# Redesigning an antibody Fv against an iron dependent repressor domain

The target is the N-terminal DNA binding domain of an iron dependent repressor from Bacillota: MNIHESAEDYLEKILMLQEQKGSVRSIDIAVAMGFSKPSVSVAMKNLRENGYISMDPDGFIKLEQPGMEIAQRIYGRHRKLTAFLWR

The starting Fv, numbered sequentially along each chain: VH: EVQLVESGGGLVQPGGSLRLSCVASGLTVGDYRMSWVRQAPGKGLEWVSAIRKGSDRTYYSDSVKGRFTISRDSSMNTLYLQMDSLRVEDTAVYFCARETPYISSESGLEFYVIDYWGQGTLVTVSS VL: QSVVTQPPSVSAAPGQKVTISCSGGSFNPNTVSFSWYQQLPGTAPKLLIYDNSKRASGIPDRFSGSKSGTSATLDITGLQTGDEADYYCGTSDFFQSDTVFGGGTKLTVL

All structures and outcomes here are computed predictions, and none has been measured.

1. According to the structural model, heavy-chain p.Asp56Ser increases binding over the starting design. In CDR-H2, Asp56 forms a salt bridge with target Arg77, and serine replaces it with a hydrogen bond. Dropping a negative charge may suit a target surface rich in acidic residues. This mutant becomes the reference, the design that receives the next swap.

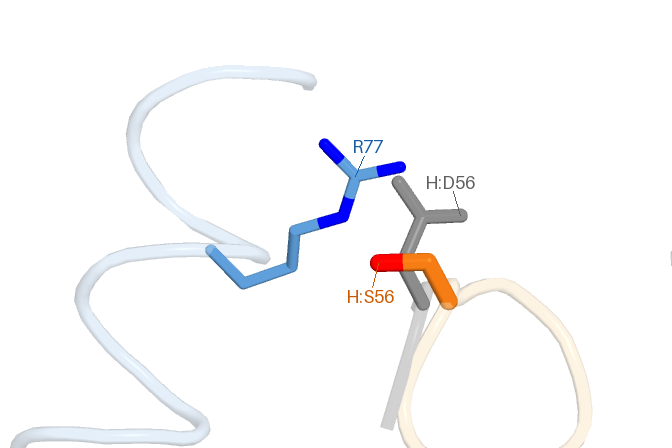
Heavy-chain p.Asp56Ser beside target Arg77, with the old side chain gray, the new one orange and target residues blue. Each close-up shows one of several predicted models, with close polar atoms joined by dashes; some don't hold up in repeat predictions, and the text doesn't count them.

2. The expectation is that light-chain p.Asp93Ile greatly weakens binding. Asp93, in CDR-L3, only grazes target His4, yet with isoleucine the model finds no reliable docking. So faint a contact cannot explain this, though aspartate may help shape the loop. The reference stays.

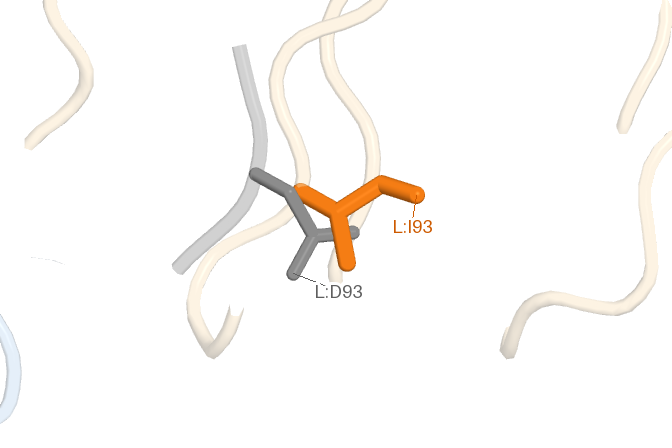
Light-chain p.Asp93Ile, with no target residue near enough to draw.

3. The predicted outcome for heavy-chain p.Phe111Tyr, compared with the reference, is a large loss. Phe111, in CDR-H3, just brushes target Ser6, and the mutant has no dependable placement. The added hydroxyl may be poorly accommodated, but the contacts do not show why. Phenylalanine stays.

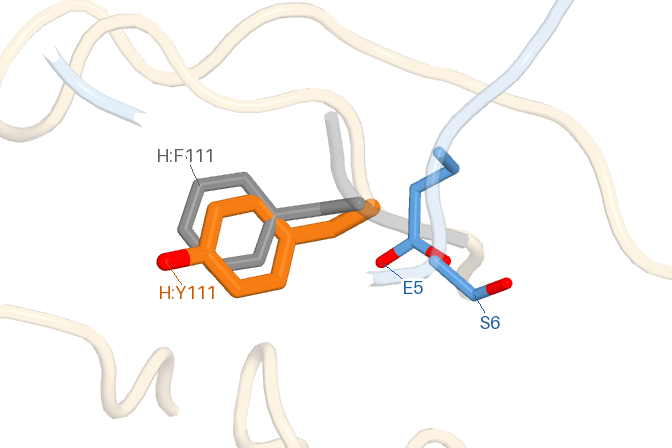
Heavy-chain p.Phe111Tyr with target Glu5 and Ser6.

4. Relative to the reference, light-chain p.Gln96Pro sharply weakens the modelled association. Gln96 hardly meets target His4, but with proline the binding arrangement becomes uncertain. Proline restricts the backbone and removes its amide hydrogen, which could distort CDR-L3 beside the contacts made by Phe94 and Phe95. The swap is dropped.

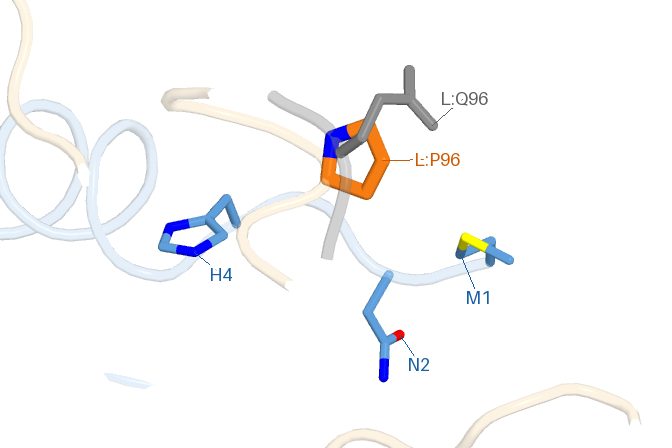
Light-chain p.Gln96Pro, overlaid on the earlier design's pose, with target Met1, Asn2 and His4.

5. In the model, heavy-chain p.Leu109Thr greatly decreases binding. Leu109, in CDR-H3, rests against target Val42 and Ala43, whereas the threonine mutant cannot be docked with confidence. A shorter, more polar side chain probably fits this nonpolar helical patch less well. Leucine is kept.

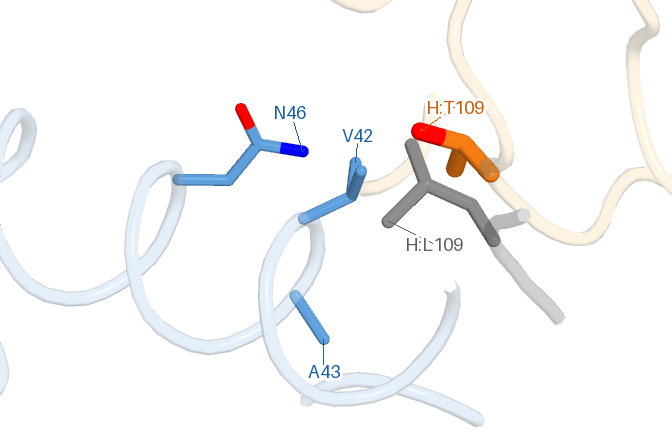
Heavy-chain p.Leu109Thr with target Val42, Ala43 and Asn46.

6. The prediction is that heavy-chain p.Phe111Trp strengthens binding. Where phenylalanine skims target Ser6, tryptophan lies against target His4, and the Fv shifts. Heavy-chain Arg57 gains salt bridges to target Asp9 and Glu12, and heavy-chain Tyr59 meets target Glu5. Meanwhile heavy-chain Arg52 loses its bridges to target Glu8 and Glu12, and heavy-chain Arg33 leaves His4. The benefit may come from the whole rearrangement as much as from the new ring. This mutant is the new reference.

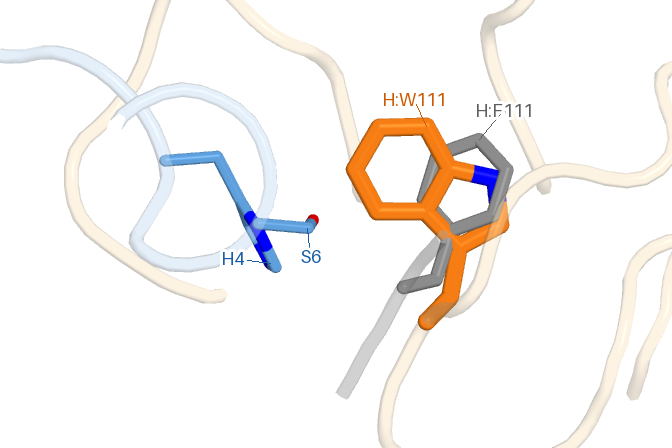
Heavy-chain p.Phe111Trp with target His4 and Ser6.

7. For heavy-chain p.Arg57Tyr, the computed outcome is a large loss. In the reference, this CDR-H2 arginine pairs with target Asp9 and Glu12. Neutral tyrosine cannot form those salt bridges, which likely explains why no convincing complex emerges. Arginine stays.

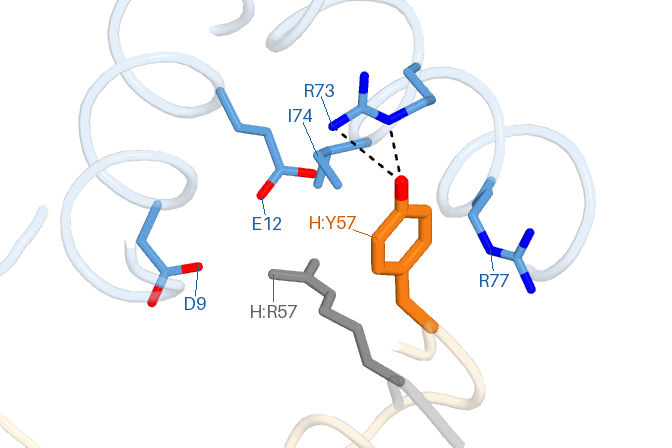
Heavy-chain p.Arg57Tyr with target Asp9, Glu12, Arg73, Ile74 and Arg77.

8. Together, light-chain p.Phe94His and p.Ser97Lys greatly weaken the predicted association. Phe94 nestles among target Ala7, Ala43, Asn46 and Leu47 and shares a backbone hydrogen bond with target His4, while Ser97 only skirts target residues 2 to 4. The mutant has no reliable pose. A polar ring in a largely nonpolar site is a plausible cause, but the swaps are not tested separately. Neither is kept.

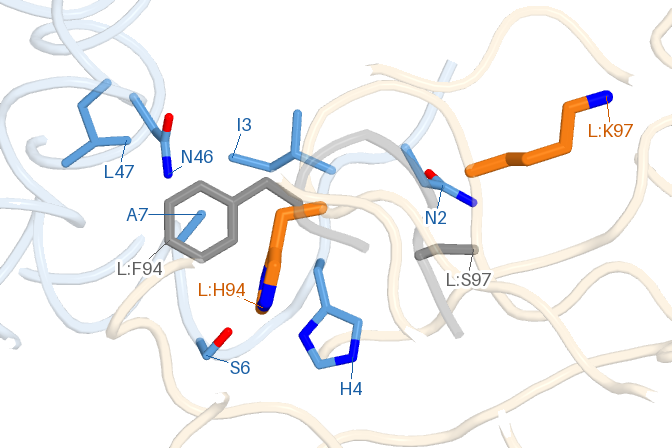
Light-chain p.Phe94His and p.Ser97Lys with target residues including His4, Ala7, Asn46 and Leu47.

9. According to the model, heavy-chain p.Glu110Lys increases binding. Both residues hydrogen-bond to target Ser6 through the CDR-H3 backbone. In the starting design the glutamate sits near target Asp9, so reversing its charge may relieve repulsion. Elsewhere, heavy-chain Arg57 and Tyr59 gain contacts with target Glu8 and heavy-chain Tyr112 with target His4, while light-chain Asn28 loses a hydrogen bond to target Asn46. The swap joins the reference.

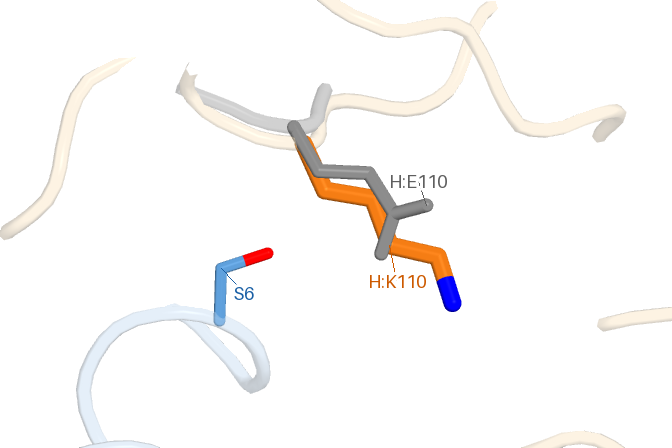
Heavy-chain p.Glu110Lys with target Ser6.

10. Heavy-chain p.Lys53Arg is expected to weaken binding. Neither residue holds a consistent target contact from this CDR-H2 position in the current pose, so the effect seems indirect. Heavy-chain Arg57 loses its bridge to target Asp9 and approaches the like-charged target Arg73. Heavy-chain Asp62 and Leu109 also let go of target Asn2 and Val42, respectively. Lysine remains.

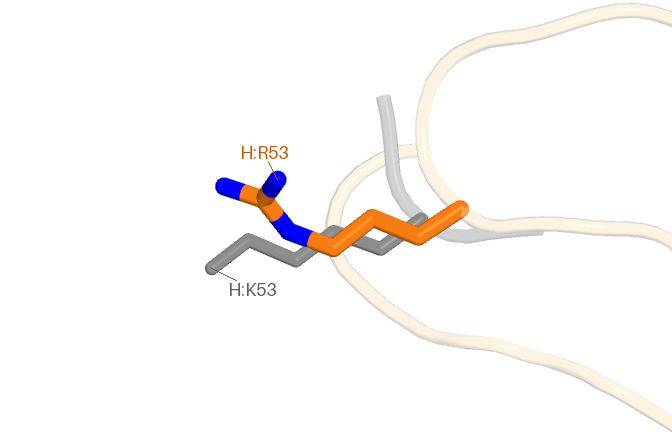
Heavy-chain p.Lys53Arg, with no target residue within drawing range.

11. The modelled outcome for heavy-chain p.Lys110Gln, against the reference, is a loss. The backbone hydrogen bond to target Ser6 persists, so the contacts offer no explanation. In this setting, lysine's charge may provide some general attraction to the acidic target surface. The reference is unchanged.

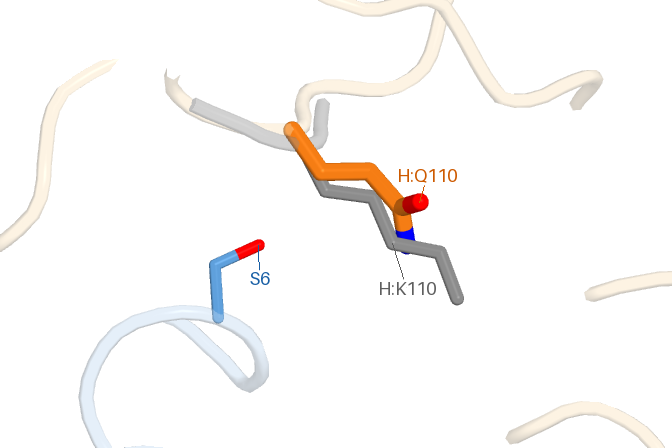
Heavy-chain p.Lys110Gln with target Ser6.

12. Relative to the reference, heavy-chain p.Gly108Met severely weakens the computed association. Gly108, in CDR-H3, lightly touches target Ser39, and with methionine the model settles on no trustworthy pose. The loop may need glycine's small size or its backbone freedom. The swap is discarded.

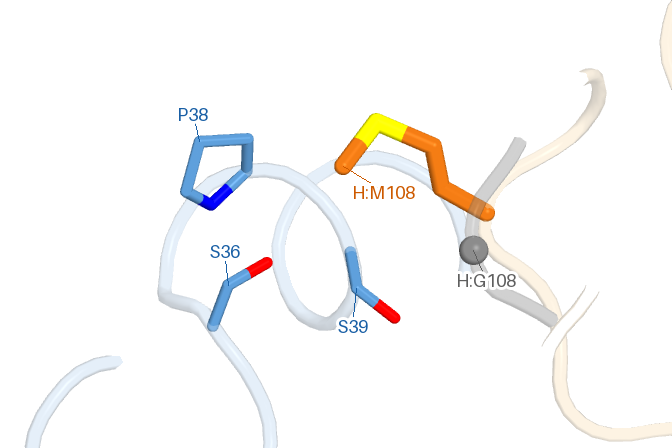
Heavy-chain p.Gly108Met with target Ser36, Pro38 and Ser39.

13. The structural model has heavy-chain p.Tyr59Leu greatly decreasing binding. Tyr59, in CDR-H2, lies against target Glu5 and Glu8 and hydrogen-bonds to the latter. Leucine keeps no stable contact, and the bonds from heavy-chain Arg57 to target Glu8 and heavy-chain Asp62 to target Asn2 also go. Tyrosine's ring and hydroxyl probably help organize this polar network, and it is retained.

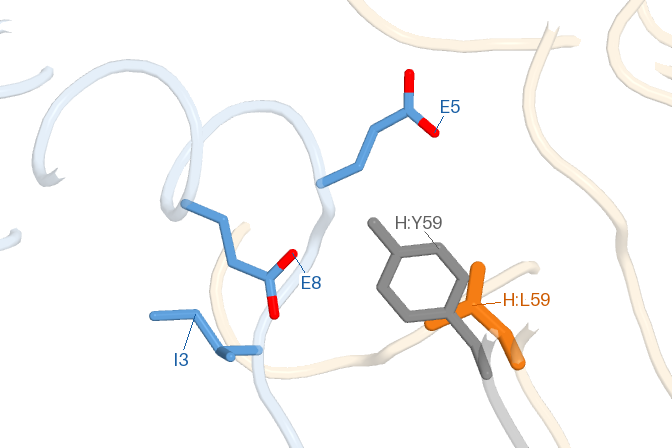
Heavy-chain p.Tyr59Leu with target Ile3, Glu5 and Glu8.

14. The expectation is that heavy-chain p.Gly108His with p.Leu109Phe greatly weakens binding. Histidine turns a faint touch on target Ser39 into packing and a hydrogen bond. Phenylalanine keeps target Ala43 but trades target Val42 for Tyr10. However, light-chain Phe94 loses that same Tyr10, and heavy-chain Tyr59 loses target Glu5. The added bulk may displace better contacts, though neither swap can be singled out. Both are dropped.

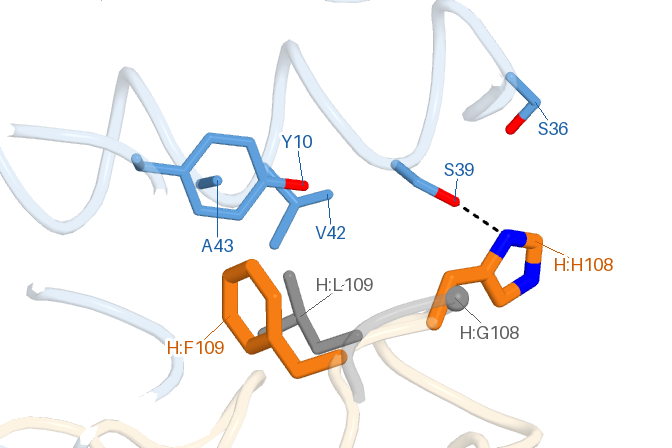
Heavy-chain p.Gly108His and p.Leu109Phe with target Tyr10, Ser36, Ser39, Val42 and Ala43.

15. The predicted outcome for heavy-chain p.Tyr59Lys with p.Lys110Asn is a large loss. Lys59 replaces tyrosine's contacts with a salt bridge to target Glu8 and a hydrogen bond to the backbone of target Ile3. Asn110 keeps the backbone bond to target Ser6 and adds hydrogen bonds to Ser6 and Tyr10. But the Fv shifts, and although light-chain Phe95 gains target Asn46, heavy-chain Arg57, Asp62 and Tyr112 lose target Glu8, Asn2 and His4, respectively. The new bonds apparently fail to compensate, and the blame cannot be divided between the swaps. The reference stands.

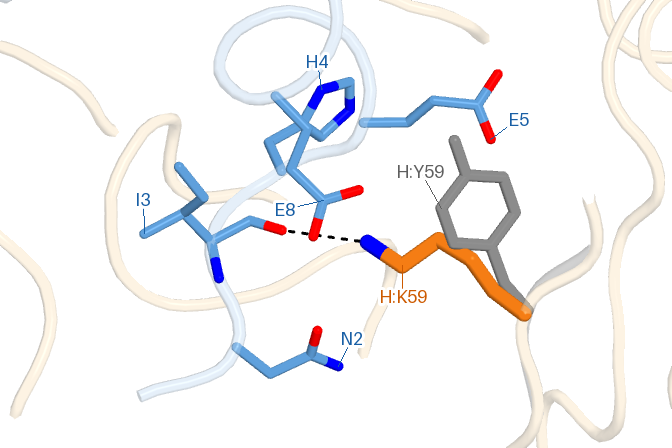
Heavy-chain p.Tyr59Lys, with the old binder overlaid on the new pose, near target Asn2, Ile3, His4, Glu5 and Glu8.

16. Relative to the reference, heavy-chain p.Lys110Gln with p.Trp111Leu strengthens the modelled association. Leu111 gives up tryptophan's contact with target His4 and only brushes target Ser6. Gln110 keeps the backbone bond to Ser6, hydrogen-bonds to target Asp9 and lies against target Tyr10 and Phe35. Heavy-chain Arg33 regains His4, and heavy-chain Arg52 regains its bridges to target Glu8 and Glu12. In exchange, heavy-chain Arg57, Tyr59 and Asp62 lose target Asp9, Glu5 and Asn2, respectively. Glutamine alone is unfavorable in mutant 11, so the smaller leucine seems to let it settle against the target. Both swaps enter the reference.

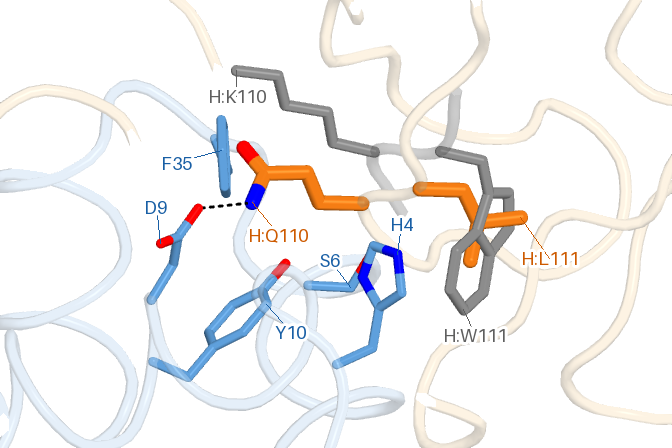
Heavy-chain p.Lys110Gln and p.Trp111Leu with target His4, Ser6, Asp9, Tyr10 and Phe35.

17. According to the model, heavy-chain p.Gln110Tyr greatly decreases binding. Tyrosine keeps the backbone bond and packs against target Ser6, Asp9 and Phe35, but lacks glutamine's hydrogen bond to Asp9 and its contact with target Tyr10. Heavy-chain Arg52 also loses its bridge to target Glu5, and heavy-chain Arg57 its packing against target Glu8. The rigid ring probably fits less well than a flexible amide. Glutamine stays.

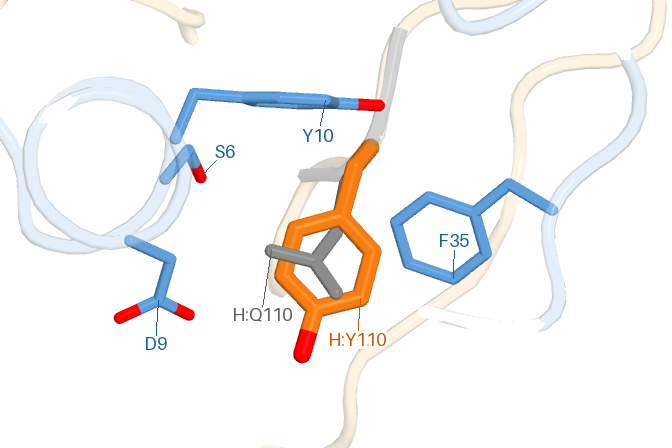
Heavy-chain p.Gln110Tyr with target Ser6, Asp9, Tyr10 and Phe35.

18. The prediction is that light-chain p.Phe95Ala greatly weakens binding. Phe95 sits among target Ala7, Asn46, Leu47, Asn50 and Tyr52, with a backbone hydrogen bond to target His4. Alanine contacts only the two asparagines, and the Fv moves. Despite a few new heavy-chain contacts near the target's N-terminus, heavy-chain Arg33 loses packing against His4 and Glu5, and heavy-chain Arg52 its bridge to target Glu12. The ring appears to anchor the pose, and the swap is not kept.

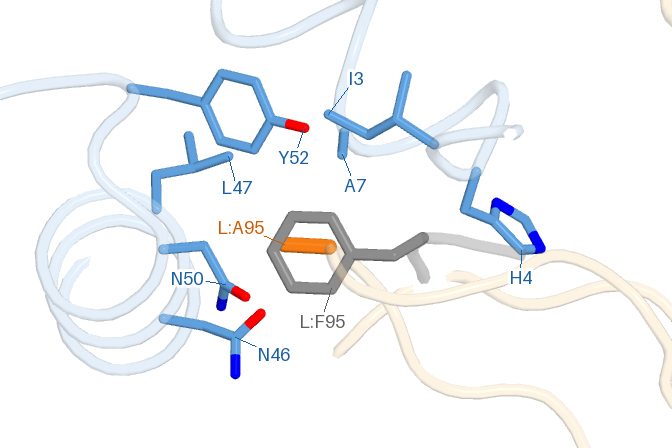
Light-chain p.Phe95Ala with target residues including His4, Ala7, Asn46, Leu47, Asn50 and Tyr52.

The best design is mutant 16, which carries heavy-chain p.Asp56Ser, p.Glu110Gln and p.Phe111Leu. It is predicted to bind far better than the starting Fv, with a confidently modelled interface: VH: EVQLVESGGGLVQPGGSLRLSCVASGLTVGDYRMSWVRQAPGKGLEWVSAIRKGSSRTYYSDSVKGRFTISRDSSMNTLYLQMDSLRVEDTAVYFCARETPYISSESGLQLYVIDYWGQGTLVTVSS VL: QSVVTQPPSVSAAPGQKVTISCSGGSFNPNTVSFSWYQQLPGTAPKLLIYDNSKRASGIPDRFSGSKSGTSATLDITGLQTGDEADYYCGTSDFFQSDTVFGGGTKLTVL

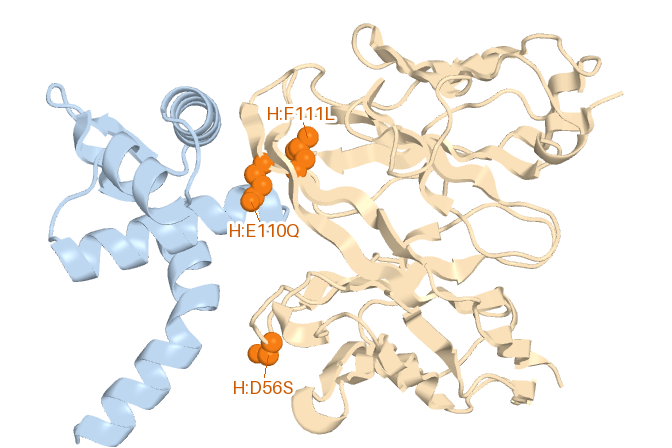
The whole final complex, with the target pale blue, the binder pale orange and side chains that differ from the start as orange spheres.

The predictions favor a binder that meets the target's acidic helix, at Glu5, Glu8, Asp9 and Glu12, with positive charges at heavy-chain Arg33, Arg52, Lys53 and Arg57, supported by hydrogen bonds from heavy-chain Tyr59 and Tyr112. Neutral serine at heavy-chain 56 suits target Arg77. The surface around target Ala7, Ala43, Leu47 and Tyr52 favors the nonpolar rings of light-chain Phe94 and Phe95, while target Val42 and Ala43 suit heavy-chain Leu109. Heavy-chain 110 and 111 are best chosen together, with glutamine reaching target Asp9, Tyr10 and Phe35 when leucine is its neighbor.

The predictions disfavor bulk at heavy-chain 108, arginine at heavy-chain 53, glutamate at heavy-chain 110, tyrosine at heavy-chain 110 or 111, and the removal of heavy-chain Arg57, heavy-chain Tyr59 or either light-chain anchoring ring. They also counsel care at light-chain Asp93 and Gln96, where swaps prove costly even though these residues scarcely reach the target.